Researcher: The target is odorant-binding protein 18a from the ananassae subgroup: MAVPRHSLVCLSFLLSFTICFAAEDCLKVYNLTSKKVESVPPSTPVSEVPHNIKCYSRCIIDEYFGDDDKIDLKRLENRARDDEKVILADCKQKYDDDSSDRCDYAYKIIQCLYLGRVN

The starting nanobody, numbered sequentially along its chain, is: QVQLVESGGGLVQAGGSLRLACIASGRSFSSAVIAWFRQAPGKEREFVAAIILIFILKYYGESVKGRFTISRDNAKNTVYLQMNRLKPEDTAVYFCAATIGLWVNMGKPGGYDFWGQGTQVTVSS

The predicted pose of the binder on its target:
Amino acid sequence: MAVPRHSLVCLSFLLSFTICFAAEDCLKVYNLTSKKVESVPPSTPVSEVPHNIKCYSRCIIDEYFGDDDKIDLKRLENRARDDEKVILADCKQKYDDDSSDRCDYAYKIIQCLYLGRVN
Amino acid sequence: QVQLVESGGGLVQAGGSLRLACIASGRSFSSAVIAWFRQAPGKEREFVAAIILIFILKYYGESVKGRFTISRDNAKNTVYLQMNRLKPEDTAVYFCAATIGLWVNMGKPGGYDFWGQGTQVTVSS
């Protein structure tokens, strides 16, 4: 009997093979270490942040992006606090028309939320 | 929904080390704040450490700074608390906690929506 190629029993069982699709490791995808991401203070001007670190942040919050590749507040409905939703709405108004690439946009939005909470 | 399970507690000699694990489930875990609190008998829950997963920002309570390290294993959705140079004063039930939101007031228990059952850490002299 041949050992399944996904040896992880992925091909033998439809439902168990969804387990073999582990969540993408955003650090590995963008060739980063935790220490490298930690080395960039969140208040760092976005233009000074390495692009792959911005893409890491975009990767972490991928599930909150809608079909227009912008933060979709409806996807945060039971995931964000009401005060966070207010800050995010203001941040979206500031950056949604920005022509930045998807990683830059994501980082600008997250930084905007961070700075809004730090006040 | 987020479900939290702690492990790694136990009995250890002063000066020793333990590593606690908090296993959290769900996709929203990757954007959450995960924290450790501890509670000794007759005391209020005390903030120990927190990690904001989006930036990998780490915060520590004054009494543990320099001795404890919070970290994350992305592939396992697990947050660790490495506890070094343990003291009898570190004896407590350790709880992991998580929030629905992206950010919280990390030092206060009231900012967290989900709590694990706790794991006992006992440091003998």

Modeller: All structures here are computed, and every change in binding is a model's prediction rather than a measurement.

Researcher: What does Ser31→Phe + Tyr59→Val + Ile100→Asp do to the nanobody? Ser31 hydrogen-bonds to target Tyr64, Tyr59 grazes target Tyr114, and Ile100 rests against target Arg79.

Modeller: The mutant is predicted to be harmless but no improvement, so the starting design remains the template. The binder repositions, and neither Phe31 nor Val59 keeps a lasting contact. Asp100 forms a backbone hydrogen bond with target Tyr64 but brings its negative charge near target Glu63, so gains and losses may cancel.

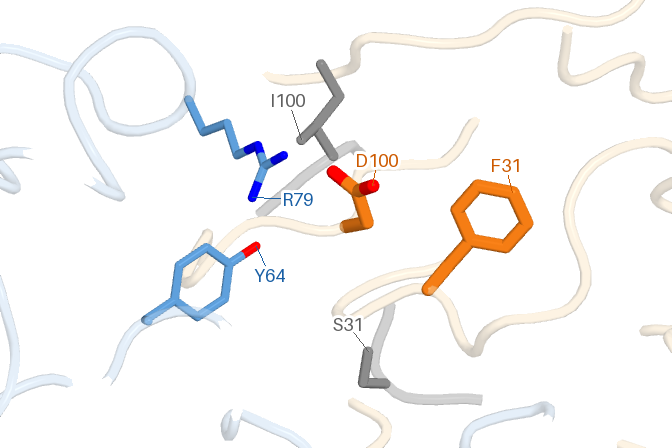
Ile100→Asp and Ser31→Phe near target Tyr64 and Arg79, with the old binder overlaid on the new pose, old side chains gray, new ones orange and target residues blue. Here and below, any dashes link polar atoms that lie close in one sampled model; only those that persist from model to model count as bonds in the text.

Researcher: And Ile100→Arg alone, replacing that CDR3 contact with target Arg79?

Modeller: It outperforms in silico and becomes the template. In an adjusted pose, Arg100 lies along target Asn78 and Arg79, hydrogen-bonds to the Asn78 backbone, and bonds through its own backbone to target Tyr64. Binder Ile54 gains a backbone hydrogen bond with target Ser57. Arginine's long stem probably preserves the packing while its tip adds polar bonding.

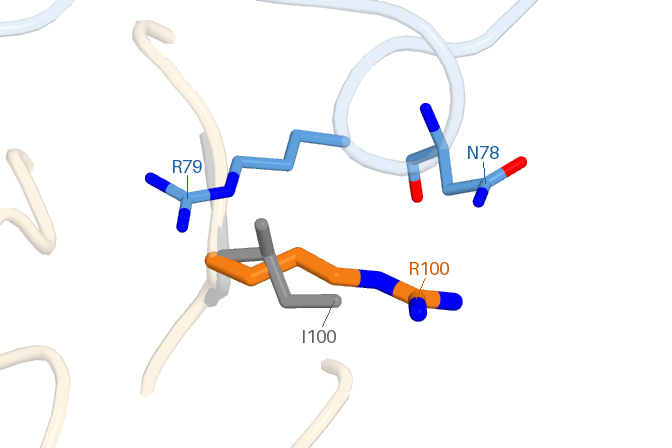
Ile100→Arg near target Asn78 and Arg79, with the old binder overlaid on the new pose.

Researcher: What about Ser30→Arg + Ile56→Met? Ser30, in CDR1, now hydrogen-bonds to target Glu63, while Ile56, in CDR2, touches target Ser34, Val37, Glu38 and Tyr56.

Modeller: This is a better predicted binder, and both mutations carry forward. Arg30 lies against target Cys59 and Ile60, hydrogen-bonds to the Cys59 backbone and forms a salt bridge with target Asp62. Flexible Met56 trades target Tyr56 for Leu27.

The binder resettles, giving up some contacts, including Ile54's new bond, but bringing in its framework. Binder Arg72 pairs with target Asp25 and bonds through the backbone with Ser34, and binder Asn74 meets target Thr33. The broader footprint may explain the gain, though neither mutation can take the credit alone.

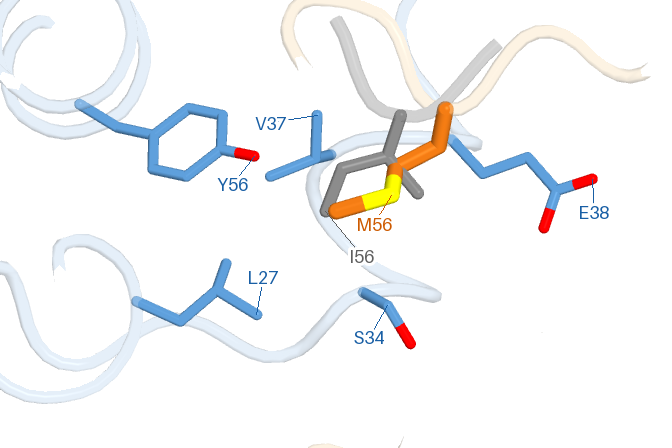
Ile56→Met with target Leu27, Ser34, Val37, Glu38 and Tyr56.

Researcher: How does Leu53→Lys + Tyr59→Thr fare? Leu53 makes a backbone hydrogen bond with target Tyr56, and Tyr59 only brushes target Tyr114.

Modeller: It underperforms in silico, and the template stays. Lys53 keeps the bond and adds contact with target Ile60, while Thr59 has no stable partner. Binder Arg72 lets go of target Asp25, Leu27 and Ser34. That loss may be the cost, along with placing a charge beside hydrophobic Ile60.

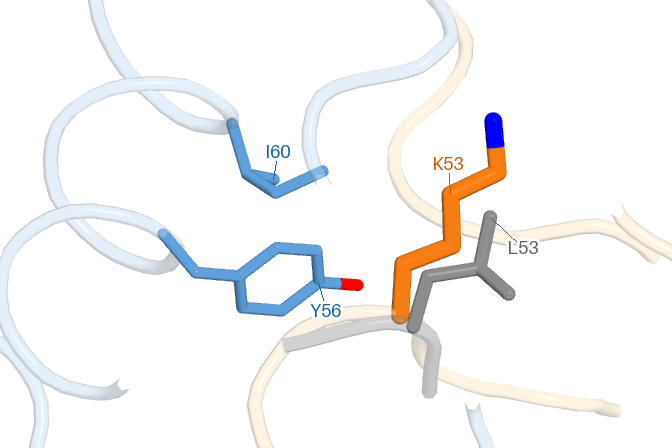
Leu53→Lys with target Tyr56 and Ile60.

Researcher: Consider Gly26→Leu + Asp113→Arg. Gly26 has no regular contact, and Asp113, in CDR3, forms a salt bridge with target Arg79.

Modeller: The pair is predicted to be harmful and is dropped. Leu26 finds no partner either, and Arg113 puts a positive charge beside target Arg79. Turning attraction into repulsion is the likely cause, despite a new contact between binder Arg30 and target Cys26.

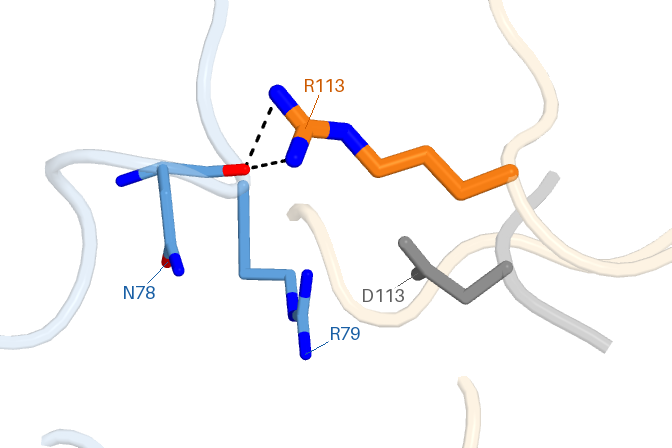
Asp113→Arg near target Asn78 and Arg79.

Researcher: What happens with Arg30→Ser + Arg100→Asn? Arg30 engages target Cys59, Ile60 and Asp62. In this template, Arg100 forms a salt bridge with target Glu63 and a backbone bond with Tyr64, while sitting near the like-charged Arg79.

Modeller: That gives a poorer predicted binder, so both arginines stay. Ser30 just skims target Ile60, and Asn100 retains only the bond with target Tyr64. Short, neutral side chains cannot form salt bridges with this acidic patch, which probably outweighs any relief from repulsion.

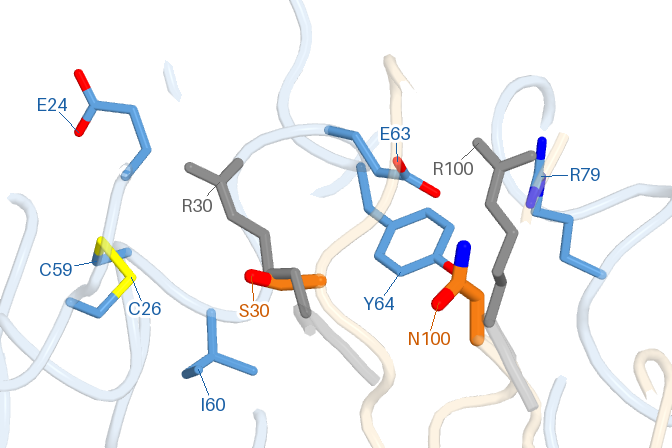
Arg30→Ser and Arg100→Asn near target Cys59, Ile60, Glu63, Tyr64 and Arg79.

Researcher: And Gly26→Ser + Arg30→Tyr, changing the uninvolved glycine and the arginine that reaches target Cys59, Ile60 and Asp62?

Modeller: It is predicted to be very harmful and is discarded. Ser26 stays out of the interface. Tyr30 hydrogen-bonds to the backbone of target Glu24 in place of arginine's contacts, and binder Arg72 again loses target Asp25, Leu27 and Ser34. Bulk apparently cannot replace arginine's charge and flexibility, although losing glycine could also affect the loop.

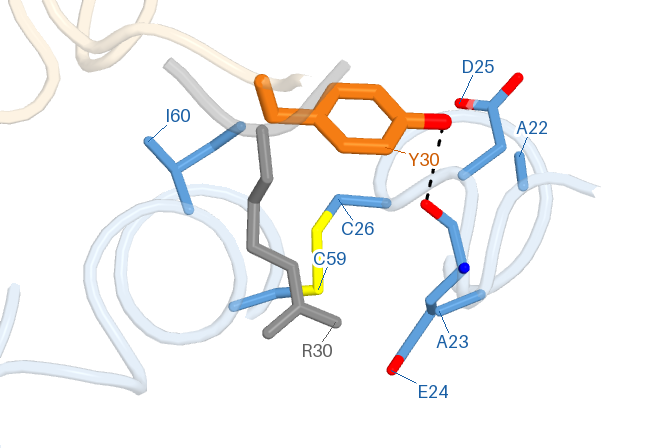
Arg30→Tyr near target Glu24, Asp25, Cys26, Cys59 and Ile60.

Researcher: What of Phe29→Ser + Val104→Glu + Asn105→Arg? Phe29 and Asn105 make no consistent contact, and Val104 lightly touches target Glu84 and Arg117.

Modeller: The combination is predicted to be helpful and becomes the template. Ser29 remains uninvolved, Glu104 grazes target Arg81 and Arg117, and binder Arg100 gains packing against target Glu63. Glutamate could suit those basic neighbours, but Arg105 also approaches target Arg81, which should repel it. The contacts don't clearly explain this gain.

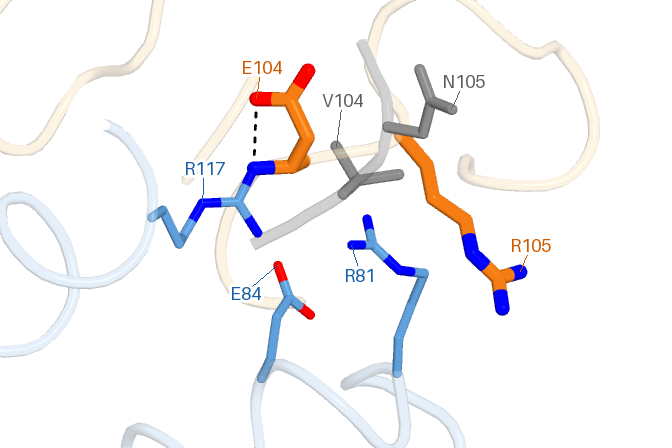
Val104→Glu and Asn105→Arg near target Arg81, Glu84 and Arg117.

Researcher: How about Leu53→Ile + Gly101→Ser? Leu53 has its backbone bond with target Tyr56, and Gly101 sits at the edge of target Tyr64 and Arg79.

Modeller: This mutant underperforms in silico and is not kept. Ile53 preserves the bond, Ser101 hydrogen-bonds to target Glu84, and some contacts appear elsewhere. However, binder Asp113 loses its salt bridge with target Arg79, binder Arg100 its packing with target Glu63, and binder Arg72 its contact with target Leu27. These losses seem to outweigh the additions.

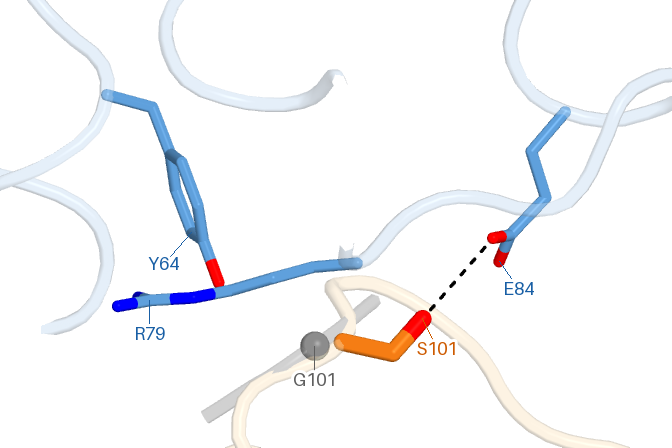
Gly101→Ser with target Tyr64, Arg79 and Glu84.

Researcher: Take Ser28→Thr + Leu57→His + Gly101→Ser. Ser28 has no fixed partner, Leu57 nestles against target Pro42 and Tyr114, and Gly101 skirts target Tyr64 and Arg79.

Modeller: It is a much poorer predicted binder, leaving the template unchanged. Thr28 adds no contact, and Ser101 is as peripheral as the glycine. His57 loses target Tyr114 and hardly reaches Pro42. A polar ring probably suits this hydrophobic surface less than leucine does, though the serine, present in both rejected mutants, may contribute.

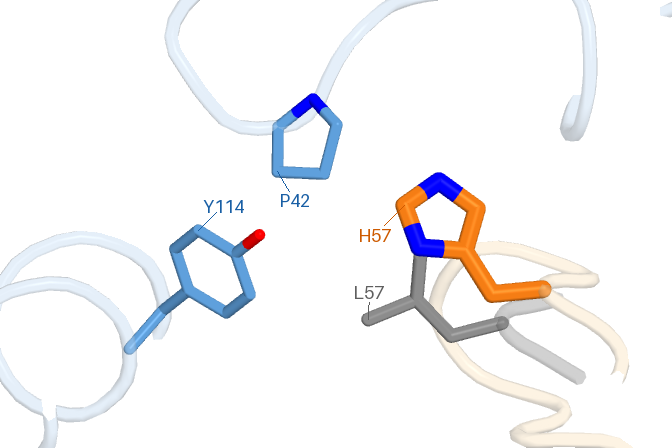
Leu57→His with target Pro42 and Tyr114.

Researcher: What does Thr99→Asp + Trp103→Phe do? Thr99 holds no steady contact, while Trp103 sits against target Ile110, Tyr114 and Arg117.

Modeller: The prediction is that it is harmful, so it is set aside. Phe103 keeps those neighbours and adds target Leu113, Asp99 stays unengaged, and binder Arg100 loses its packing with target Glu63. The smaller ring may fill the site less well, or the new charge may disturb CDR3.

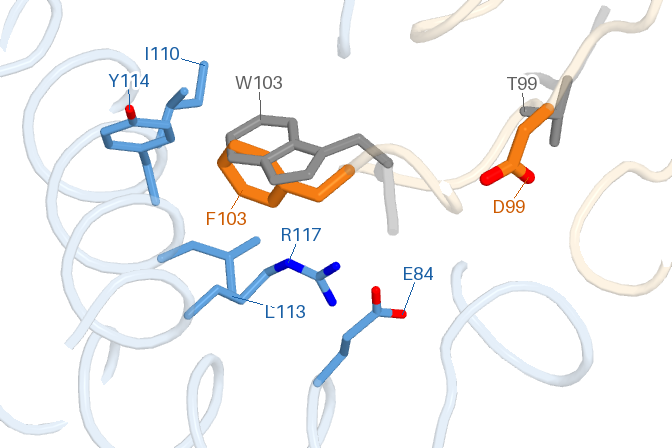
Trp103→Phe and Thr99→Asp, with target Glu84, Ile110, Leu113, Tyr114 and Arg117.

Researcher: Suppose we combine Leu53→Ile + Thr99→Asp, one at the backbone bond with target Tyr56 and one outside the interface?

Modeller: That underperforms heavily in silico and is rejected. Ile53 keeps the bond and Asp99 remains unpaired, but the binder moves. Its Arg72 loses target Asp25 and Leu27, and its Asn74 loses a hydrogen bond to the target Ser34 backbone. The damage seems indirect, perhaps arising from altered loop shape.

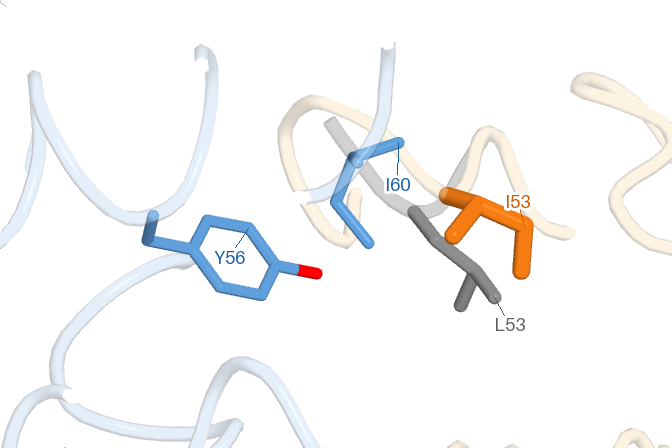
Leu53→Ile with target Tyr56 and Ile60.

Researcher: And Leu53→Ile + Trp103→Phe, with the leucine bonded to target Tyr56 and the tryptophan against target Ile110, Tyr114 and Arg117?

Modeller: The result is a poorer predicted binder, and the template stands. Ile53 again holds its bond, and Phe103 adds target Leu113. Binder Leu102 and Phe103 form backbone bonds with target Glu84, and binder Glu104 pairs with target Arg81. Yet binder Met56 and Arg72 both leave target Leu27, and the salt bridge to target Asp25 breaks. Every Leu53 replacement so far comes with lost Arg72 contacts, suggesting that leucine helps position the framework, although it is never changed alone.

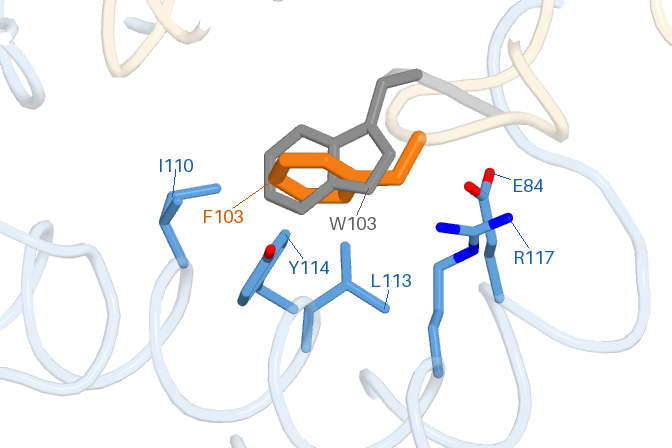
Trp103→Phe with target Glu84, Ile110, Leu113, Tyr114 and Arg117.

Researcher: What about Arg30→Ser by itself? In the current template, Arg30 only brushes target Ala23, Glu24 and Ile60.

Modeller: It is predicted to be harmful, so arginine stays. Ser30 skims target Ile60 and Glu63, and binder Arg72 loses its backbone bond with target Ser34, although binder Arg105 no longer crowds target Arg81. This isolates a contribution from Arg30, possibly a longer-range attraction to the nearby acidic residues.

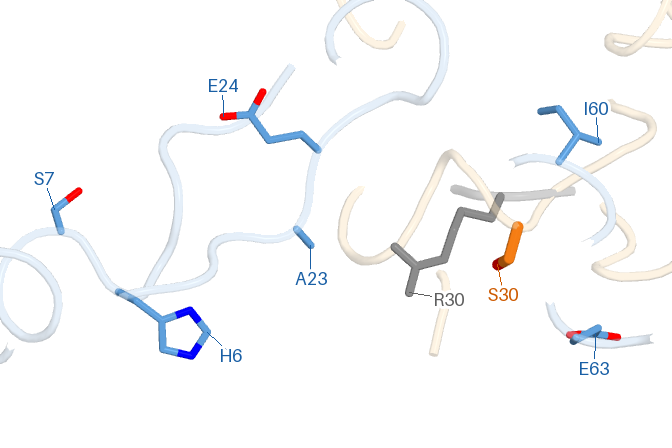
Arg30→Ser near target Ala23, Glu24, Ile60 and Glu63.

Researcher: And Arg30→Thr, in place of those same light contacts?

Modeller: Threonine underperforms in silico too and is not adopted. It grazes target Glu24 and Ile60, while binder Arg100 loses its packing with target Glu63. Like serine and tyrosine, it lacks a positive charge, which fits the electrostatic explanation without proving it.

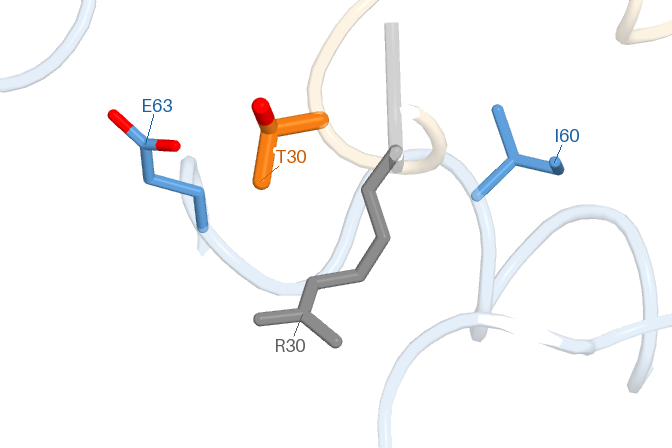
Arg30→Thr near target Ile60 and Glu63, with the old binder overlaid on the new pose.

Researcher: Which design comes out best overall?

Modeller: The template carrying Phe29→Ser + Ser30→Arg + Ile56→Met + Ile100→Arg + Val104→Glu + Asn105→Arg. It is a far better predicted binder than the start, with a moderately confident modelled interface.

Its sequence is: QVQLVESGGGLVQAGGSLRLACIASGRSSRSAVIAWFRQAPGKEREFVAAIILIFMLKYYGESVKGRFTISRDNAKNTVYLQMNRLKPEDTAVYFCAATRGLWERMGKPGGYDFWGQGTQVTVSS

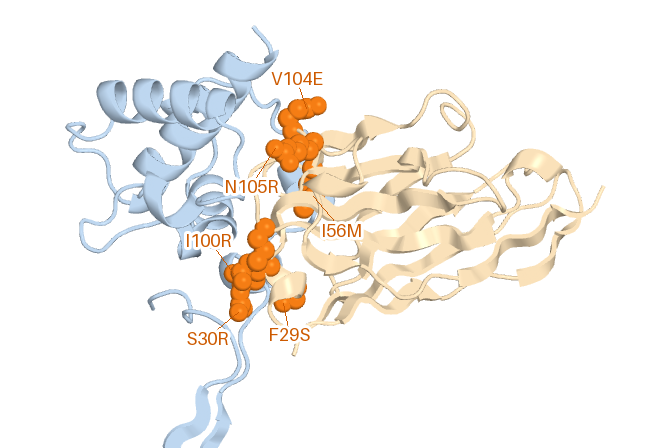
The whole final complex, with the target pale blue, the binder pale orange and side chains that differ from the start as orange spheres.

Researcher: So what does this target want from a binder?

Modeller: The predictions favor a hydrophobic core with matched charges around it. In CDR2, binder Ile54, Phe55 and Leu57 cover target Pro42, Ile60, Tyr107, Ile110 and Tyr114, while Met56 reaches target Leu27 and Val37. In CDR3, binder Leu102 meets target Leu76 and Leu113, and the large ring of Trp103 meets target Ile110, Tyr114 and Arg117.

Around that core, they favor arginine at binder positions 30 and 100, near the target's acidic residues, and Asp113 opposite target Arg79. Binder Lys58 pairs with target Glu38, and framework Arg72 and Asn74 hold the target's Asp25 to Ser34 region, though these positions, like Ile54, Phe55 and Leu102, are not mutated here.

The predictions argue against neutral replacements for binder Arg30 or a positive charge at binder position 113. From combined mutations only, they also discourage replacing binder Leu53 or Gly101, or introducing His57, Asp99, Asn100 or Phe103. A new local contact seldom seems worth loosening the framework's hold on the target.